Nanobody variants against 6-carboxy-5,6,7,8-tetrahydropterin synthase

The target is the bacterial enzyme 6-carboxy-5,6,7,8-tetrahydropterin synthase. The site is built from strands, loops and a little helix, with acidic side chains set among histidines and nonpolar groups.

Target sequence: MIVYKKFTIESARSLPNLPDNHPCKRVHGHSFKIIISLEGSINEKTGFVIDFSDIEKAFNPIKNILDHVYLNDIEGLENPSSENLCIWIWDKLKVKLPELFKIEIKETSSTGCIYKGELR

Starting nanobody sequence: EVQLVESGGGVVQPGGSLRLSCAASGFPISDNAMYWYRQAAGIERELIARIYKDGGTNYVDSVKGRFTISRDNSENTMYLQMNSLRAEDTGLYYCAKIEVGEDLSVTIIWGQGTLVTVSS

In silico complex, binder last:
């Protein structure tokens, strides 16, 4: 069984390794929808795979680091593509949530990045 | 008011050392990523070193192993220890910080710069 919780952050960033004519190379504000998915069995007594408040407790410190900041100021996010942001969040969150199955970051309603902890 | 004031520049022989200081006011450096940039004549300012909020550091390859960024949070001052100086290190040295506005706009706050001249 897979369960999930959605979060939103709004941050400034630049993608410094893109061509000079790419708009994302310049500093821009962006809204990111972040979907945290966990996989597990239903607990027979509670009826939960995991309490959604536990997902929130694990993610809130990460949200506080990321929200309303310039992402490039953050160690490890000097090139903060959605792909690199997925990996960065995974590495911090997996320690707290061993059941972590997937991180999805949506940049728009139609585009996003999915990371499942693949080796890199 | 947020201000940055560099000092410690001067004339030095190749192979010599200098220590630059960046005195900050109007904000605690402990809560901010801080940066050193340099500008050689006829060239745009280039990032050379950064210190993150948590104390981690990052350098461009051209200064790695020769320059050390550090800070003293009690004096609200950042430093750049420059060793094994070369002629190509000549230029104006600026400290900087990033400001993020409520609309996610980004402004770079610069100091006035301090001149380093490496001459034989």
């Amino acid at each position: 069984m897979i369960v999930y919780k959605k979060f939103t952050i709004e941050s400034a960033r630049s993608l410094p390794n893109l061509p000079d004519n790419h708009p994302c190379k310049r500093v821009h504000g962006h809204s990111f929808k972040i979907i945290i998915s966990l996989e597990g069995s239903i607990n027979e007594k509670t009826g939960f795979v995991i309490d959604f408040s536990d997902i929130e407790k694990a993610f809130n410190p990460i949200k506080n680091i990321l929200d309303h900041v310039y992402l490039n100021d953050i160690e490890g996010l000097e090139n903060p593509s959605s792909e690199n942001l997925c990996i960065w969040i995974w590495d911090k969150l997996k320690v707290k949530l061993p059941e972590l199955f997937k991180i999805e970051i949506k940049e728009t309603s139609s585009t996003g990045c999915i990371y499942k902890g693949e080796l890199r | 008011e947020v201000q940055l004031v560099e000092s410690g520049g001067g004339v030095v022989q190749p192979g010599g050392s200098l220590r630059l200081s960046c005195a900050a006011s109007g904000f605690p450096i402990s809560d901010n990523a801080m940066y050193w940039y340099r500008q050689a004549a006829g060239i745009e300012r280039e990032l050379i070193a950064r210190i993150y909020k948590d104390g981690g550091t990052n350098y461009v390859d051209s200064v790695k192993g020769r320059f050390t960024i550090s800070r003293d949070n009690s004096e609200n001052t950042m430093y750049l220890q420059m060793n094994s100086l070369r002629a190509e290190d000549t230029g104006l040295y600026y400290c900087a910080k990033i400001e993020v506005g409520e609309d996610l706009s980004v402004t770079i706050i610069w100091g006035q710069g301090t001149l380093v001249t490496v001459s034989s």

Numbering runs sequentially along each chain, with no antibody scheme. The structures are computed, and every statement about binding is a prediction from those models, not a measurement.

At the start, the nanobody's CDR1 meets target D73, with A33 resting against it and Y35 making a hydrogen bond. In CDR2, Y52 lies across target D73, I74, E75 and E78. CDR3 puts I98 on target Y70 and D73, V100 on target V69 and Y70, L104 on target E10, S11, G29 and H68, and V106 on target V27. Each candidate carries swaps in the nanobody and is compared with the parent sequence, meaning the best design so far.

The first candidate swaps E to L at position 102 and V to A at position 106, and it comes out behind in the prediction. In the parent, E102 only grazes target H68, while V106 sits against target V27. The candidate cannot be placed reliably, so its contacts are unknown. Alanine may be too short to reach target V27, but either swap could be responsible.

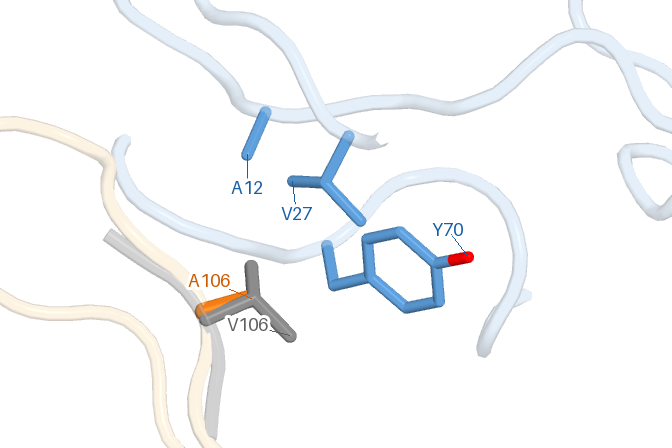
V to A at position 106, with the old side chain gray, the new one orange, and target A12, V27 and Y70 blue. These views use one predicted model apiece and draw its polar contacts as dashes; some don't hold up in repeat predictions, and the text doesn't count them.

Swapping Y to W at position 52 is predicted to weaken binding. Tryptophan covers the same target residues as tyrosine, but the hydrogen bond to target E78 gives way to one with the backbone of target D73. That suggests the tyrosine hydroxyl, a good partner for a carboxylate, is worth more here than a larger ring.

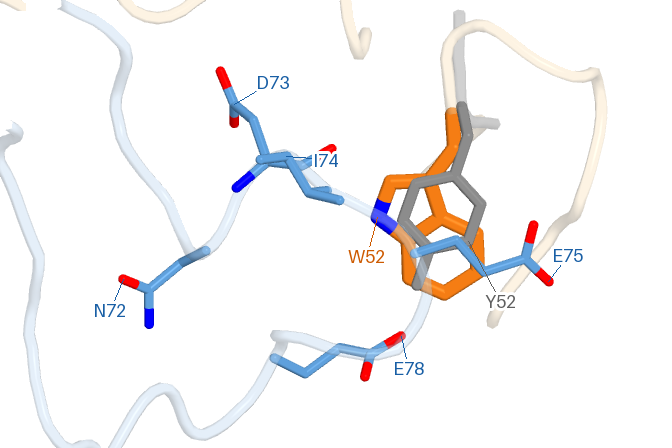
Y to W at position 52, beside target D73, I74, E75 and E78.

With L to T at position 104 and V to F at position 106, the candidate falls far behind in the prediction. No dependable pose emerges. Threonine may cover less of the surface around target E10 and G29 than leucine does, and phenylalanine may crowd target V27, though the two effects cannot be separated.

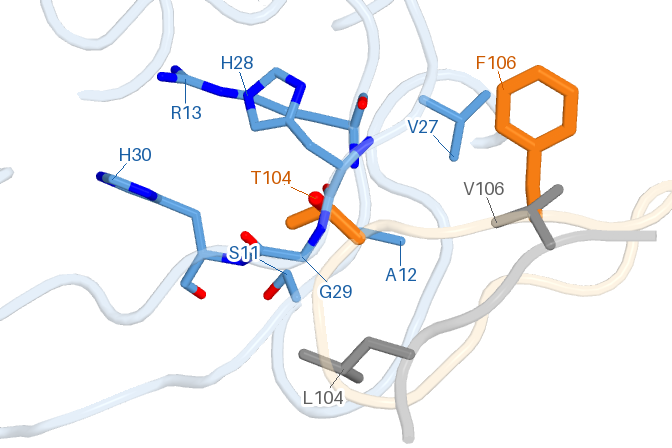
L to T at position 104 and V to F at position 106, laid onto the parent's pose near target S11, V27 and G29.

Pairing I to V at position 98 with V to A at position 106 weakens predicted binding. Both swaps trim nonpolar side chains, one from against target Y70 and D73 and the other from against target V27. Looser packing is a reasonable guess, but the candidate's placement is too uncertain to show it.

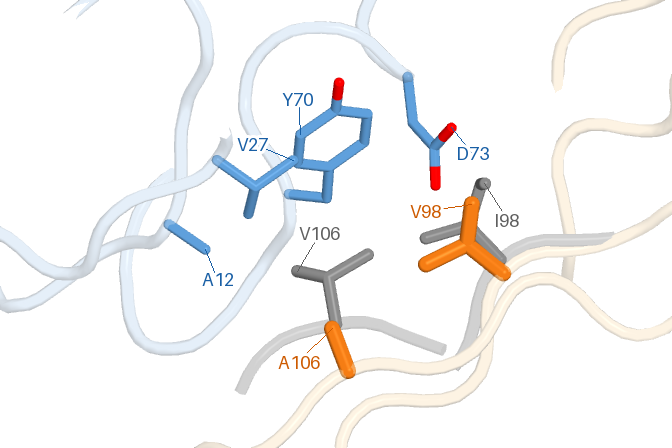
I to V at position 98 and V to A at position 106, laid onto the parent's pose near target V27, Y70 and D73.

A candidate with D to R at position 54 and G to K at position 56 comes out behind in the prediction. In the parent, D54 has no lasting partner and G56 just brushes target E75. Positive charges might seem suited to that glutamate, yet the model finds no convincing arrangement, and the contacts do not say why.

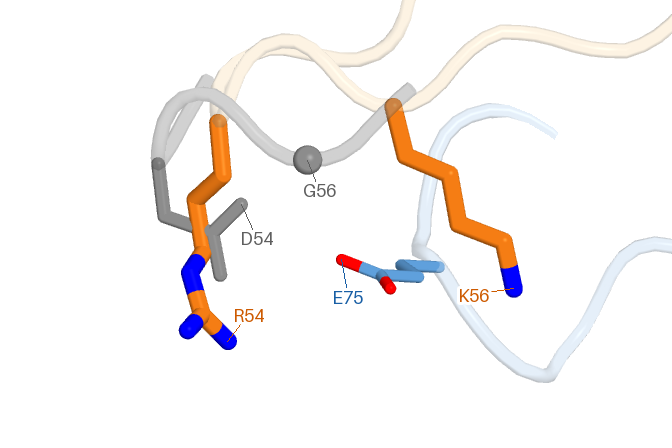
D to R at position 54 and G to K at position 56, near target E75.

The swap of N to K at position 58 is predicted to strengthen binding. The asparagine in CDR2 makes no consistent contact, whereas lysine forms a salt bridge with target E78. Its longer side chain apparently brings a positive charge within reach of the carboxylate. This candidate becomes the parent sequence.

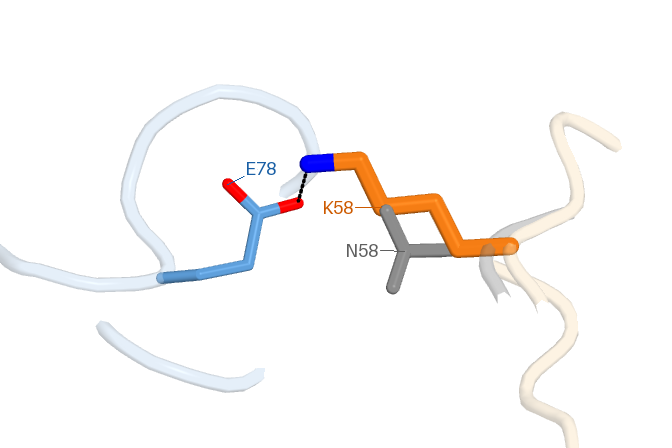
N to K at position 58, with target E78.

Changing R to S at position 50 and G to P at position 56 greatly weakens predicted binding. The parent's R50 lightly touches target N72 and E78, as G56 does target E75, and the candidate has no trustworthy pose. Serine removes a positive charge near an acid, and proline restricts a backbone that glycine leaves free. Either could unsettle CDR2.

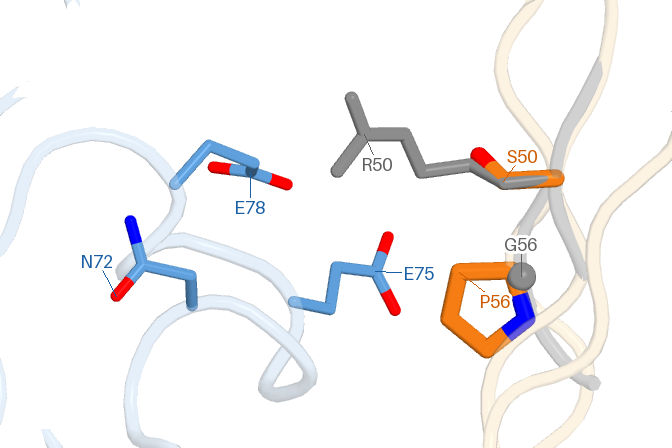
R to S at position 50 and G to P at position 56, laid onto the parent's pose near target N72, E75 and E78.

Combining I to V at position 98 with V to L at position 106 leaves the candidate far behind in the prediction. Its contacts cannot be read with confidence. Valine may pack less fully against target Y70, while leucine adds length and moves the branch point beside target V27. Keeping both side chains nonpolar is evidently not enough.

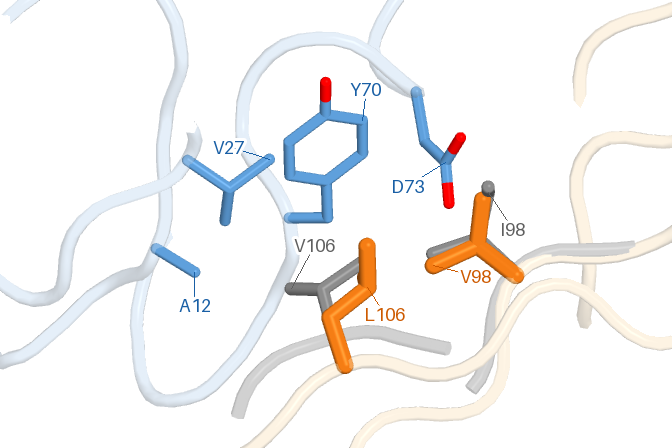
I to V at position 98 and V to L at position 106, laid onto the parent's pose near target V27, Y70 and D73.

With D to T at position 54 and E to R at position 102, the candidate comes out ahead in the prediction. T54 hydrogen bonds to target E75, where aspartate has no stable contact, and R102 only skims target H68, as glutamate does. Both swaps also remove negative charge facing an acidic site. The new bond is the visible gain, but neither swap is tested alone. Both join K58 in the parent sequence.

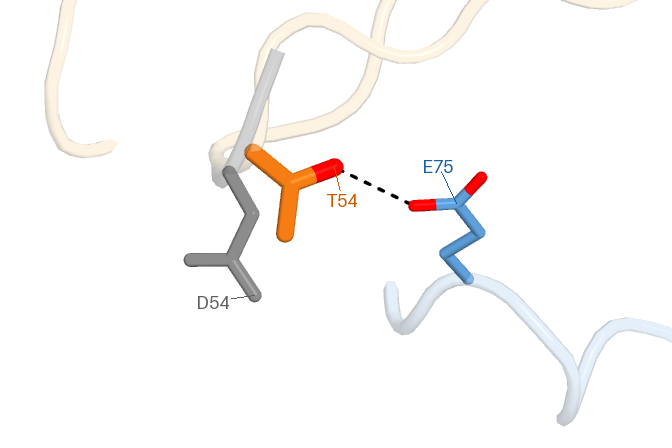
D to T at position 54, with target E75.

Swapping G to Y at position 56 is predicted to weaken binding sharply. Tyrosine settles against target E75, which glycine hardly reaches. Elsewhere, K58 recovers a salt bridge to target E78 that the current parent's model lacks, and R102 gains a backbone hydrogen bond to target H68, while V106 loses a contact it now has with target Y70. These changes do not explain so large a drop. Perhaps the loop needs glycine's small size or backbone freedom.

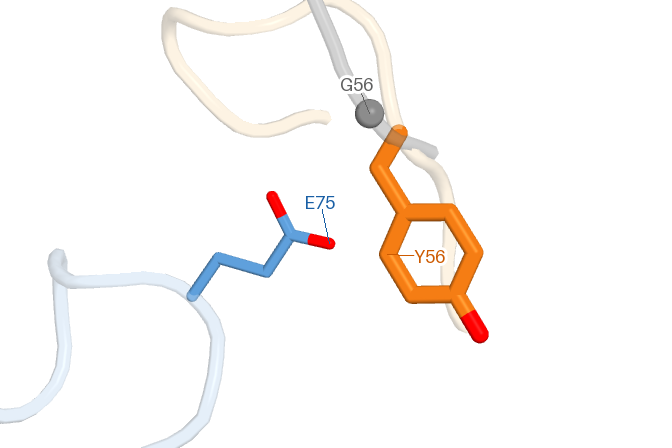
G to Y at position 56, with target E75.

The candidate carrying Y to K at position 52 and G to Q at position 101 lands far behind in the prediction. In the parent, Y52 spans the target stretch around I74 and hydrogen bonds to target E78, and G101 makes a backbone hydrogen bond to target H68. No reliable pose remains. Lysine's charge may be a poor substitute for a flat ring, and glutamine may distort CDR3.

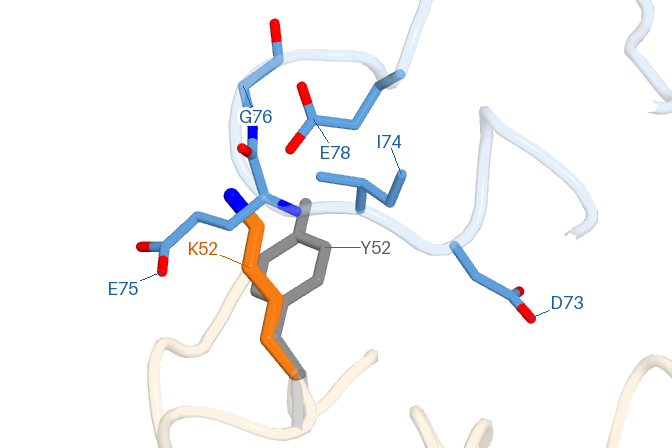
Y to K at position 52, laid onto the parent's pose near target D73, I74, E75 and E78.

Predicted binding is much weaker with G to D at position 101 and L to K at position 104. Lysine stays against target E10, S11 and G29 and adds a salt bridge to that glutamate, but it loses leucine's contact with target H68. D101 also gives up the backbone hydrogen bond to that histidine. The new charge pair seems unable to make up for letting go of target H68.

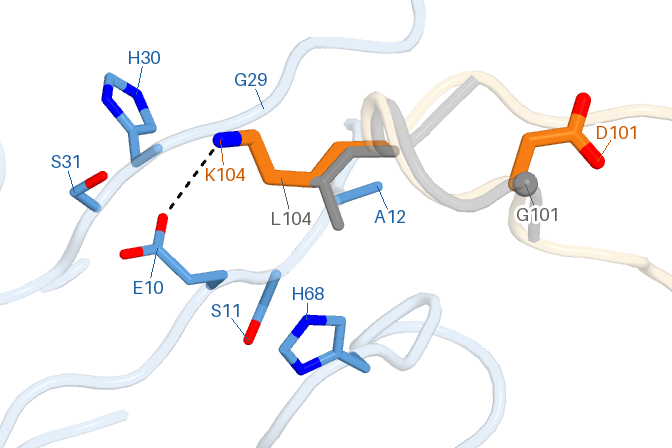
G to D at position 101 and L to K at position 104, near target E10, S11, G29 and H68.

On its own, L to D at position 104 puts the candidate far behind in the prediction. Aspartate touches and hydrogen bonds to target H68, but leaves target E10, S11 and G29, and the nanobody's G101 loses its backbone bond. A short acid probably covers this surface poorly and may be repelled by target E10.

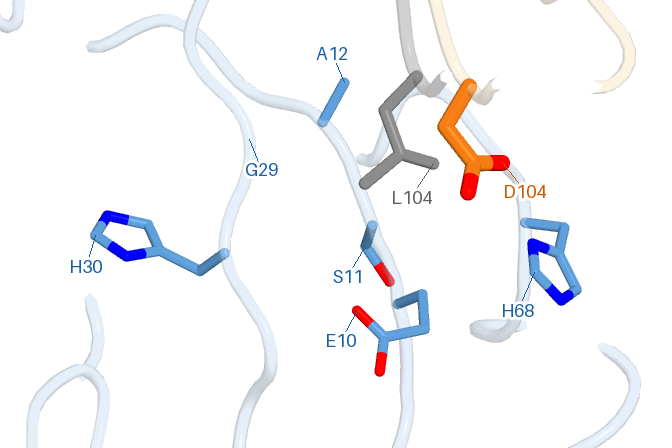
L to D at position 104, near target E10, S11, G29 and H68.

Together, P to A at position 28 and I to T at position 98 are predicted to strengthen binding. Threonine keeps isoleucine's packing against target Y70 and D73 and adds a hydrogen bond to the aspartate. Its similar branched shape, now with a hydroxyl, seems to suit this partly polar spot. Position 28 in CDR1 has no steady partner before or after, though an indirect contribution is possible. Both swaps pass into the parent sequence.

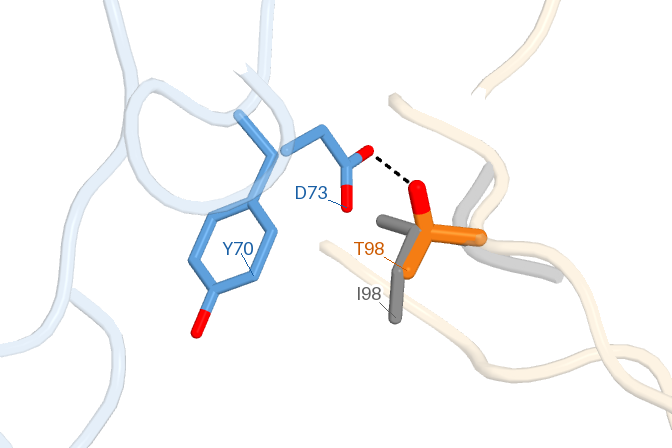
I to T at position 98, with target Y70 and D73.

A candidate with T to K at position 98 and R to N at position 102 comes out behind in the prediction. Lysine still lies against target Y70 but, despite its charge, loses both the packing and the hydrogen bond with target D73. N102 drops arginine's faint contact with target H68, and the nanobody's G101 no longer bonds to that histidine. Lysine may be too long here, although either swap could contribute.

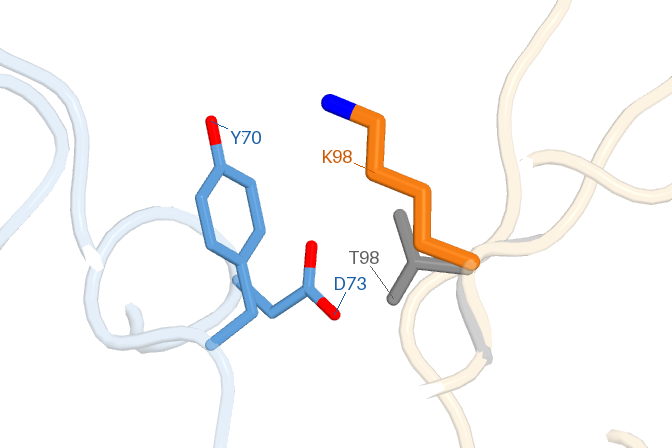
T to K at position 98, with target Y70 and D73.

Swapping N to S at position 32 and L to F at position 104 weakens predicted binding. Neither residue at position 32 engages the target consistently. Phenylalanine keeps leucine's contacts with target E10, S11 and H68 but misses target G29, and the backbone bond from G101 to target H68 disappears again. The rigid ring may fit less closely and shift the loop, though the serine's effect is not isolated.

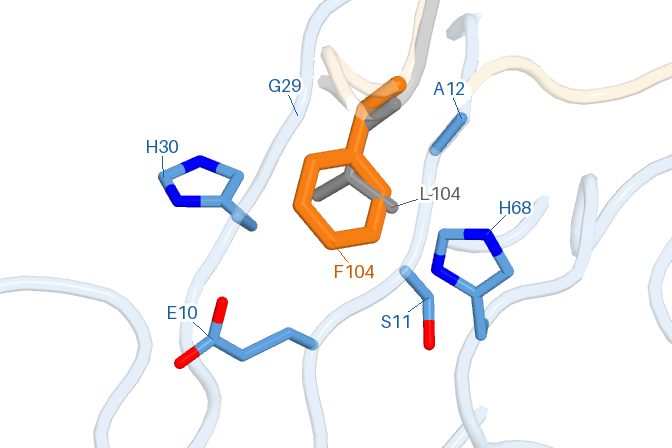
L to F at position 104, near target E10, S11, G29 and H68.

With Y to N at position 52, the candidate comes out far behind in the prediction, and the model cannot settle on a placement. Asparagine can form hydrogen bonds, but it is probably too small to cover target D73, I74 and E75 while reaching target E78 as tyrosine does.

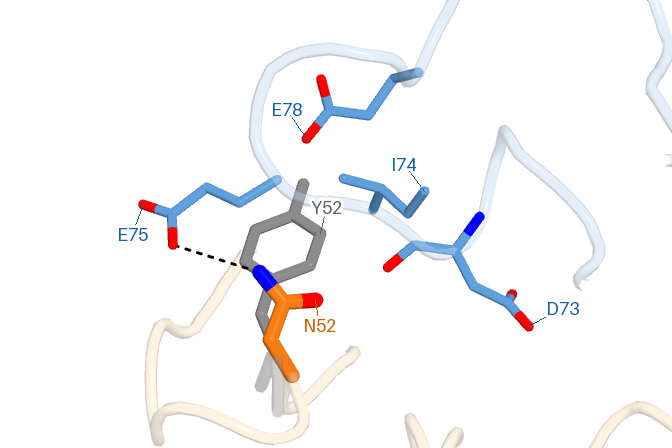
Y to N at position 52, near target D73, I74, E75 and E78.

The best design overall carries A28, T54, K58, T98 and R102. It comes out far ahead of the start in the prediction, and its interface is modeled with confidence.

Final nanobody sequence: EVQLVESGGGVVQPGGSLRLSCAASGFAISDNAMYWYRQAAGIERELIARIYKTGGTKYVDSVKGRFTISRDNSENTMYLQMNSLRAEDTGLYYCAKTEVGRDLSVTIIWGQGTLVTVSS

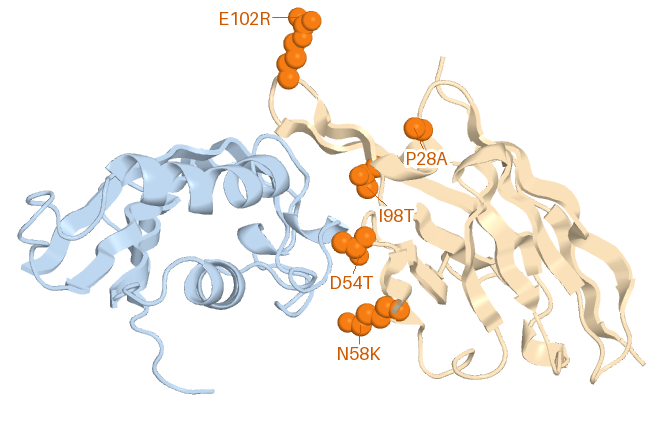
The whole final complex, with the target pale blue, the nanobody pale orange, and side chains that differ from the start as orange spheres.

The predictions favor a binder that meets this target's acids with hydroxyl groups: Y35 and T98 for target D73, T54 for target E75, and Y52 for target E78. At position 52, tyrosine's pairing of ring and hydroxyl beats every alternative tried. Lysine is favored at position 58, although its salt bridge varies between models and is not a steady part of the final interface.

They also favor compact nonpolar side chains for packing: A33 on target D73, V100 on target H68, V69 and Y70, L104 across target E10, S11, G29 and H68, and V106 on target V27 and Y70. Glycine is preferred at position 56 and at position 101, whose backbone bonds to target H68, though the evidence at positions 101 and 106 comes only from paired swaps.

The models argue against charge or an aromatic ring at position 104, resizing position 106, adding bulk at position 56, and adding positive charge simply because the site is acidic. A new polar contact tends to help predicted binding when the existing packing and backbone bonds stay in place.